# Designing a minibinder for an ESAT-6-like protein

A lone tryptophan sits in a loop between the helices of this target, a bacterial ESAT-6-like protein. An 82-residue minibinder lays two helices along the surface beside it. All structures and binding effects here come from computation, not measurement.

Target sequence: MSKMNVTPEMLRSTKAQMENHITEANSLVQQYLATHQDAMGAIWQGPAGMASMTTAAHLEQELRQTTDGLQGMAHGLGNAADLVEQHEEEQARAMTSFAQV

Starting binder: MSLEEIEKNLEKLKKRVDDLRDLVDILKEQVEKEREGSEEDDESEEIVEDLELAIADLEDFIEEIEAVIEEVEKLIEIIKKI

Here is the predicted structure of the unmutated complex.
């Protein structure tokens, strides 16, 4: 596997991947909670049902916090892409100014 | 946001993913206990199977997130050398 220079486009592509994972996480939460609700109506009753309901609430909270983390990283990757673009523009200007002197 | 803030956020995300994995492991244990009690009933067995499939989807998601985290770590290390 070859090493590649990092470009703003690569950083923004990775940002888009993270945004897709945010959408996936939301779908997975809804799917799991729906399945869990069916189980509560059939097999998870009484003390076992109370324990599983507590765990499901923690799962929803942890998936939300993970989604928040993914959003933060997606934002960070966008900022990194902007920094790489700015650095490339500064080098181009410095090269142009140096050649004119 | 500086590269240091990005690295800090990445470490927080890694911790969140570890916590998420721990919760998924707890769910697997709870479902395993219910499967042992419900294997004598066809309707209960179907519900347990549905739970197991949903948990497997969560495990696959966790693996996908971990892979993206590794990719971001590599990208950040390259940017720091620029």
């Amino acid at each position: 596997m070859s090493k590649m220079n990092v470009t703003p486009e690569m950083l923004r592509s990775t940002k888009a991947q993270m945004e897709n994972h945010i959408t996936e996480a939301n779908s997975l939460v809804q799917q799991y909670l729906a399945t869990h609700q069916d189980a509560m109506g059939a097999i998870w009753q009484g003390p076992a049902g109370m324990a599983s309901m507590t765990t499901a609430a923690h799962l929803e909270q942890e998936l939300r916090q993970t989604t928040d983390g993914l959003q933060g990283m997606a934002h960070g990757l966008g900022n990194a892409a902007d920094l790489v673009e700015q650095h490339e523009e500064e080098q181009a200007r410095a090269m142009t100014s140096f050649a004119q002197v | 946001m500086s590269l240091e803030e990005i690295e800090k956020n990445l470490e927080k995300l890694k911790k969140r993913v570890d916590d998420l994995r721990d919760l998924v492991d707890i769910l697997k244990e709870q479902v395993e206990k219910e499967r042992e009690g419900s294997e004598e009933d066809d309707e209960s067995e179907e519900i347990v199977e549905d739970l197991e499939l949903a948990i497997a989807d969560l495990e696959d998601f966790i693996e996908e997130i971990e892979a993206v985290i590794e990719e971001v770590e590599k990208l950040i290390e390259i940017i720091k050398k620029i």

Every change is made in the binder, and residues belong to the binder unless marked as the target's. Each trial is compared with the baseline, the best design so far.

Trial 1. What do I6M, I65H and I79M do to the strength of the complex? Prediction: they weaken it greatly. In the baseline, I6 rests against target M73 and G76, I65 against target H21 and L70, and I79 against target V6 and L11. The variant has no reliable pose. Swapping branched, nonpolar side chains for flexible or polar ones may loosen these patches, but no single change can be blamed.

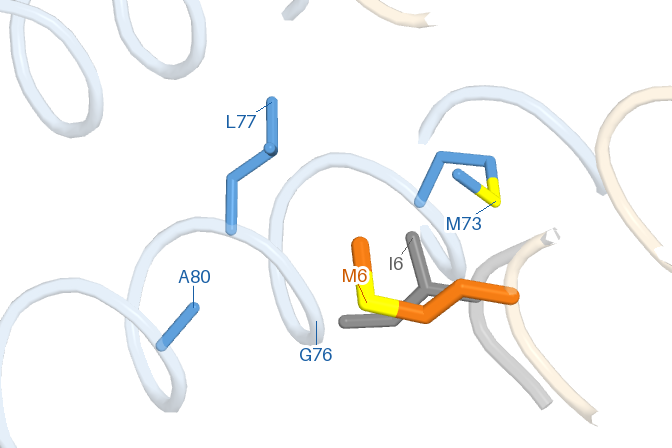
I6M beside target M73, G76, L77 and A80, with the old side chain gray, the new one orange and target residues blue. Dashes in these pictures mark polar contacts in a single prediction; the text follows the consensus of the predictions, so the two can differ.

Trial 2. What is the binding outcome of N9Q, S44M and L75F? Prediction: a reduction. N9 only grazes target G72 and M73, and S44 target I43, whereas L75 nestles against target V6 and L11. All three replacements are larger, so crowding is plausible, though the variant cannot be placed with confidence.

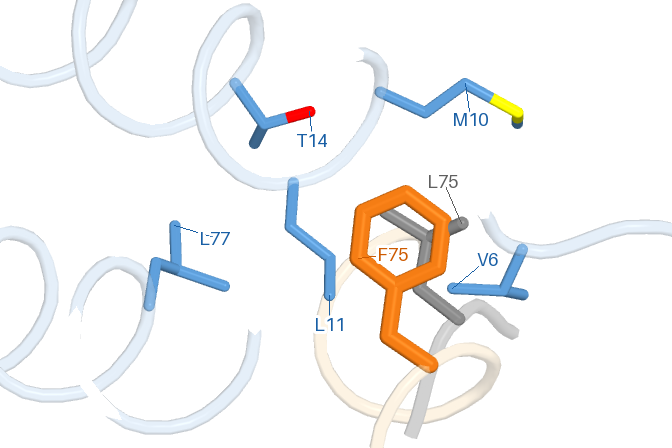
L75F with target V6, M10, L11, T14 and L77.

Trial 3. If the baseline acquires R16T, L51F and V68N, which way does binding move? Prediction: probably nowhere. T16 gives up arginine's hydrogen bond to target Q65 but touches target T66. F51 keeps leucine's contacts with target T35, A39 and W44, adding Y32 and H36 on the same surface. N68 trades contact with target M18 for a hydrogen bond to target H21. Gains and losses may cancel.

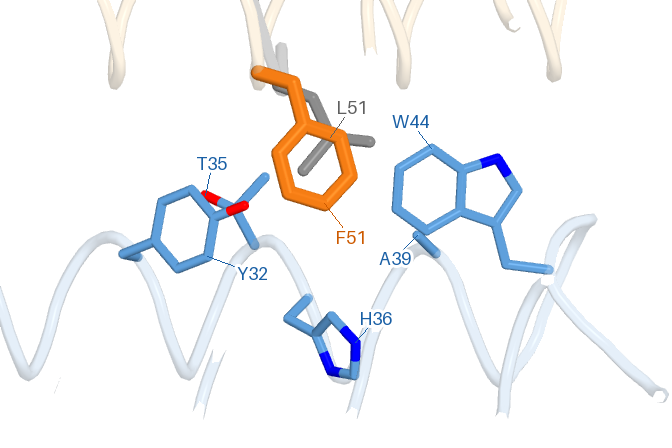
L51F with target Y32, T35, H36, A39 and W44.

Trial 4. How does I26T affect recognition of the target? Prediction: it looks essentially the same. Both side chains, on the first helix, touch target T55. Threonine is branched like isoleucine, which may be enough beside this small, polar partner.

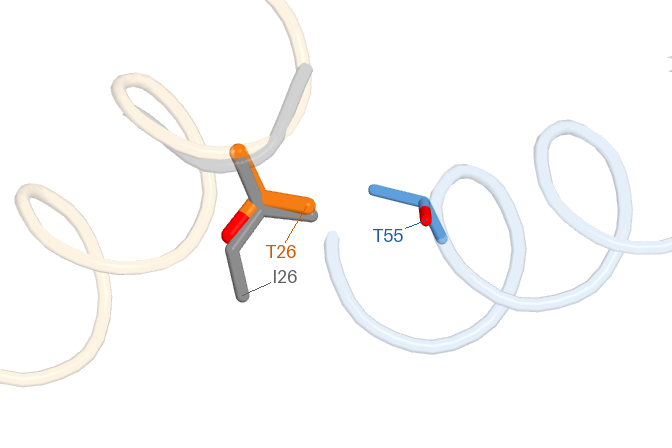
I26T beside target T55.

Trial 5. What do I6H, D50Q and V72S do to the complex? Prediction: they weaken it sharply, leaving no dependable pose. D50 only brushes target T35, but I6 covers target M73 and G76, and V72 meets target L77. Putting polar groups against those nonpolar surfaces is a possible cause.

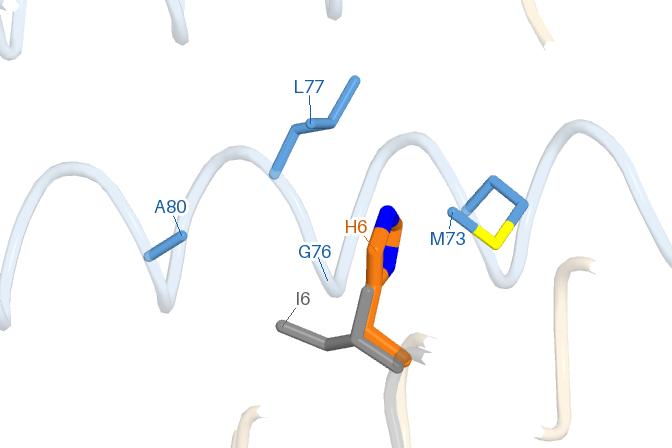
I6H laid onto the earlier design's pose, with target M73, G76, L77 and A80.

Trial 6. What is the binding outcome of L13I, L23M and F61Y? Prediction: a reduction. L13 lies against target G69 and L70, L23 against target H58 and E62, and F61 among target H21, E24, A25, L28 and L63. The new pose is uncertain. Even these conservative changes could disturb a close fit, through altered shape or a buried hydroxyl.

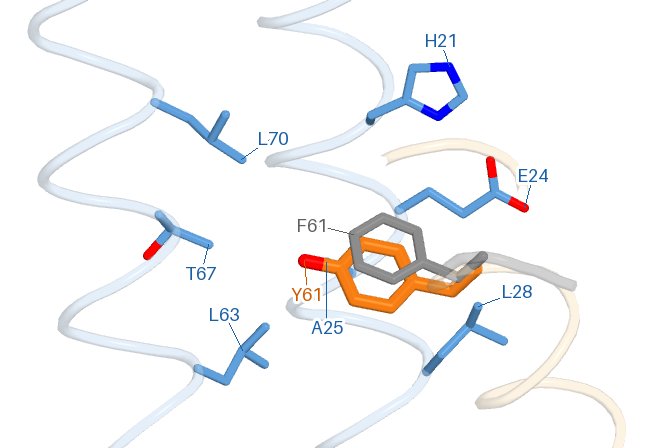
F61Y with target H21, E24, A25, L28, L63 and L70.

Trial 7. Suppose the baseline acquires L20I: where does binding go? Prediction: it most likely stays flat. I20 keeps leucine's contact with target L63 and adds target E62 and T66. Elsewhere, contacts shift and Q30 loses its hydrogen bond to target T55, suggesting a rearrangement without net benefit.

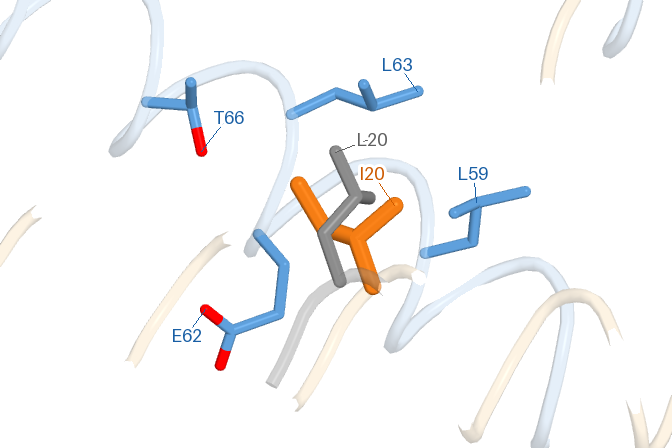
L20I with target L59, E62, L63 and T66.

Trial 8. How well is the target recognised after V48Y, D57I and L58M? Prediction: recognition suffers. V48 skims target I43, D57 skims target L28 and Q31, and L58 sits against target L28 and Y32. Added bulk or the loss of leucine's shape could be responsible, but without a trustworthy pose the cause stays open.

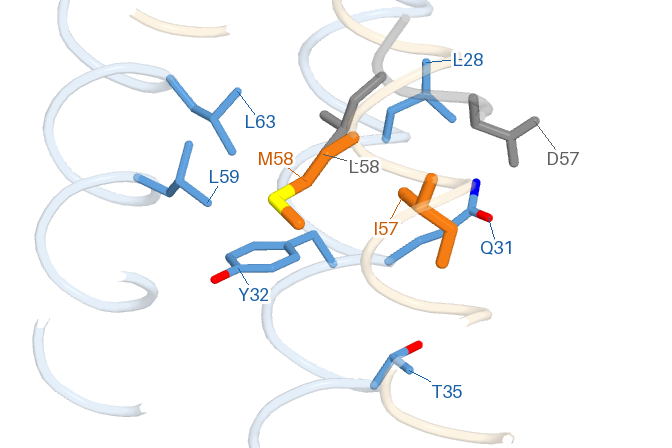
L58M and D57I with target L28, Q31, Y32, T35, L59 and L63.

Trial 9. What does V68A do to the strength of the complex? Prediction: it strengthens it. V68, on the second helix, presses against target M18, while A68 only grazes target M18 and H21. The contacts do not explain the gain, though alanine favors helices and may ease the fit. V68A joins the baseline.

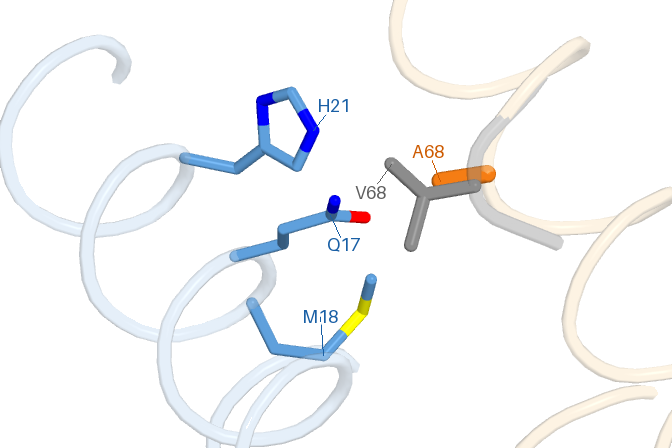
V68A with target Q17, M18 and H21.

Trial 10. What is the binding outcome of E64Y, I78R and I79L? Prediction: a large reduction, with no reliable pose. E64Y removes a negative charge near target E24, which might be expected to help. However, I78 touches target N5 and V6, and I79 also touches target V6. A charged arginine and a reshaped neighbor may spoil that patch.

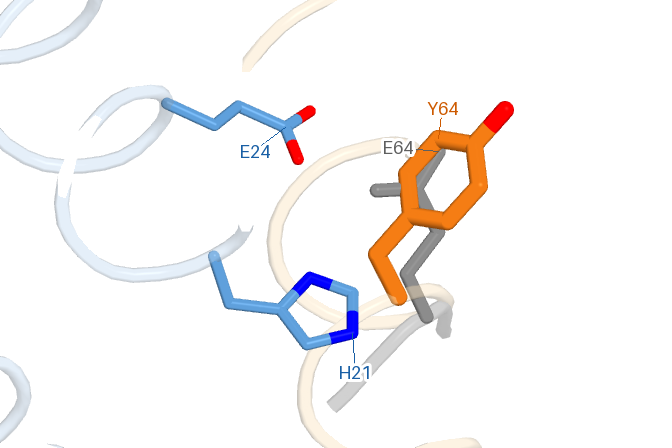
E64Y laid onto the earlier design's pose, with target H21 and E24.

Trial 11. If the baseline acquires L51A, which way does binding move? Prediction: downward, most likely. L51 reaches target Y32, T35 and W44, whereas A51 retains only a faint touch on target T35. This aromatic patch seems to need a sizeable nonpolar partner, consistent with phenylalanine being tolerated in trial 3.

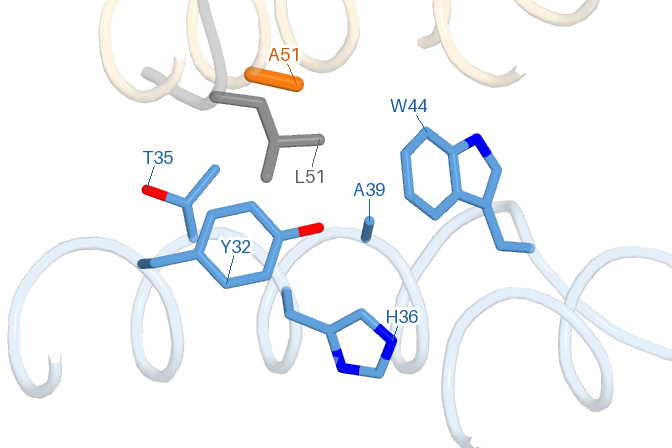
L51A with target Y32, T35, H36, A39 and W44.

Trial 12. How does D19N affect recognition of the target? Prediction: recognition improves greatly. D19, on the first helix, holds a negative charge close to target E62. Asparagine is similar in size but neutral, and it hydrogen-bonds to that glutamate, apparently turning repulsion into attraction. E5, N9 and R16 also gain contacts with target G76, M73 and T66, respectively. D19N joins the baseline.

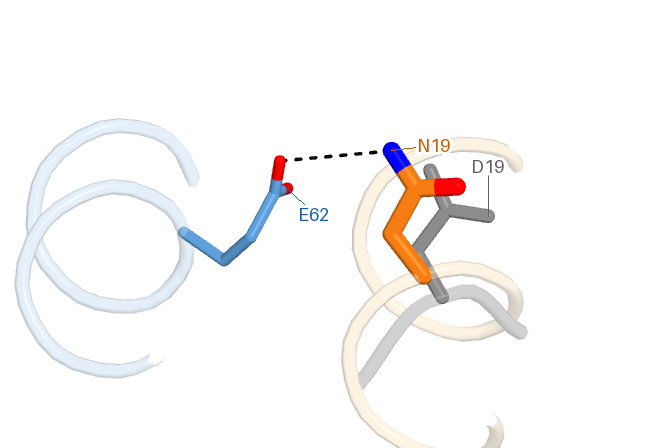
D19N beside target E62.

Trial 13. What does E71T do to the complex? Prediction: it weakens it. T71 sits more closely against target Q17 than the glutamate does, yet S2 loses target N79 and A80, and E5 loses target G76. The local contact does not explain the decline; threonine's poorer fit to a helix may contribute.

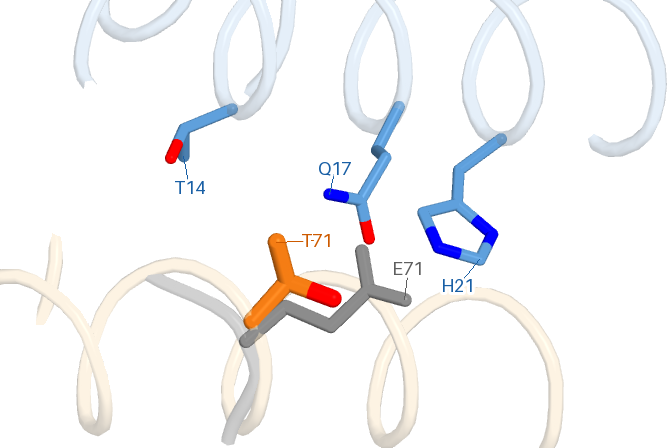
E71T with target T14, Q17 and H21, the old binder laid onto the new pose.

Trial 14. What is the binding outcome of K81S? Prediction: no meaningful shift. Neither side chain, near the end of the second helix, makes steady contact with the target, so the interface probably has little use for this charge.

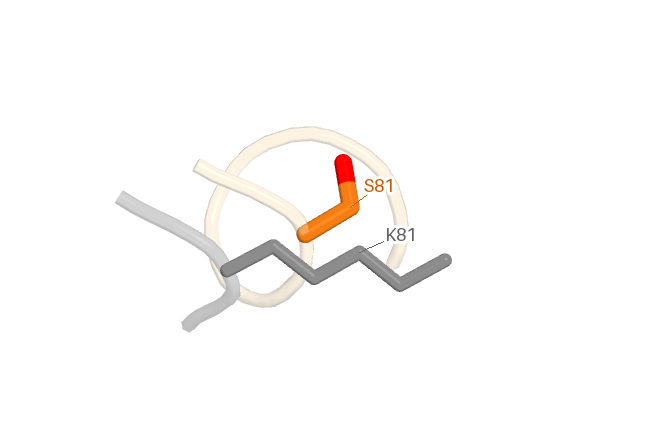
K81S, with no target residue close enough to draw.

Trial 15. Suppose the baseline acquires D50P: where does binding go? Prediction: steeply downward. D50 brushes target T35 and P50 brushes target H36, so little changes locally. Proline lacks the backbone hydrogen a helix needs and probably distorts the second helix. The distant S2 and E5 also lose their contacts with target N79, A80 and G76.

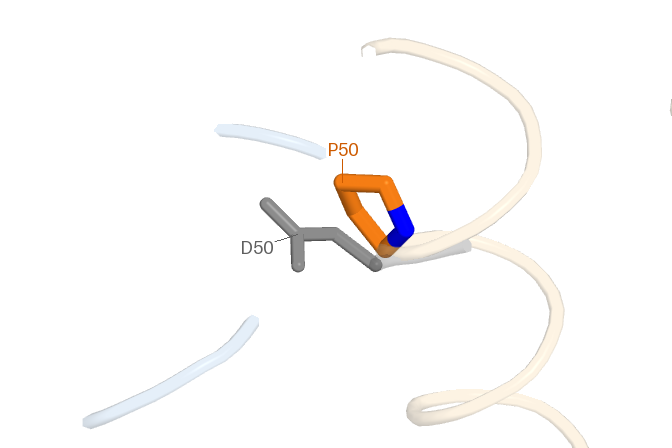
D50P, the old binder laid onto the new pose, with no target residue close enough to draw.

Trial 16. How well is the target recognised after N9R, R16N and S44D? Prediction: recognition suffers. R16 now forms a salt bridge with target E62 and touches target Q65 and T66, of which N16 keeps only Q65. R9 retains target G72 but loses target G69 and M73, while D44 still meets target I43. The lost salt bridge is a plausible cause, though it is not tested alone.

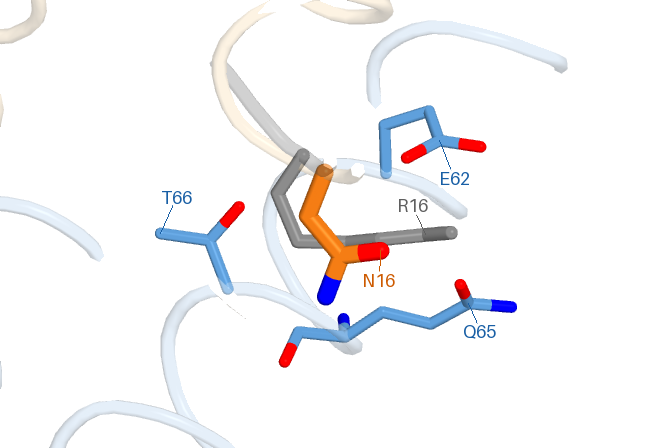
R16N with target E62, Q65 and T66.

Trial 17. What do E46K, I47A and I82N do to the strength of the complex? Prediction: they strengthen it. Position 46 reverses charge without steady target contact either way. A47 preserves isoleucine's contacts with target A39 and I43 using less bulk. N82, at the binder's tip, grazes target K3, M4 and N5, where I82 has no steady partner. The credit cannot be divided, and all three join the baseline.

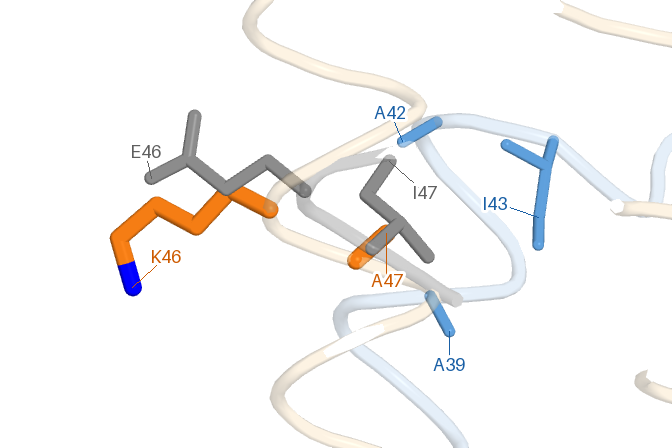
I47A and E46K with target A39, A42 and I43.

The best design carries D19N, E46K, I47A, V68A and I82N. It has a confidently modelled interface and is predicted to bind far better than the start.

Final binder: MSLEEIEKNLEKLKKRVDNLRDLVDILKEQVEKEREGSEEDDESEKAVEDLELAIADLEDFIEEIEAAIEEVEKLIEIIKKN

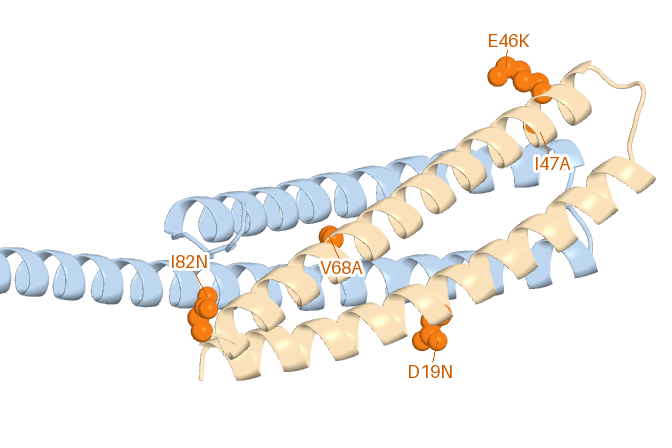
The final complex, with the target pale blue, the binder pale orange and side chains that differ from the start as orange spheres.

What the predictions favor is a long nonpolar seam. On the first helix, I6, L10 and L13 cover the target stretch from G69 to L77, while L20, L23 and L27 run along target L63, L59 and T55. On the second, L51 fills the space by target Y32 and W44, L58 and F61 meet target L28, I65 meets target L70, and L75, I78 and I79 gather around target V6. Position 51 appears to need bulk, whereas alanine is favored at 68 and accommodated at 47.

Polar partners complete the interface. Target E62 is best served by a neutral hydrogen-bond donor at 19, with R16 supplying a salt bridge, while Q30 and E34 hydrogen-bond to target T55 and W44. The predictions argue against a negative charge at 19, proline within the second helix, and threonine at 71. More tentatively, since the evidence comes from combined changes, they argue against polar or reshaped side chains along the nonpolar seam.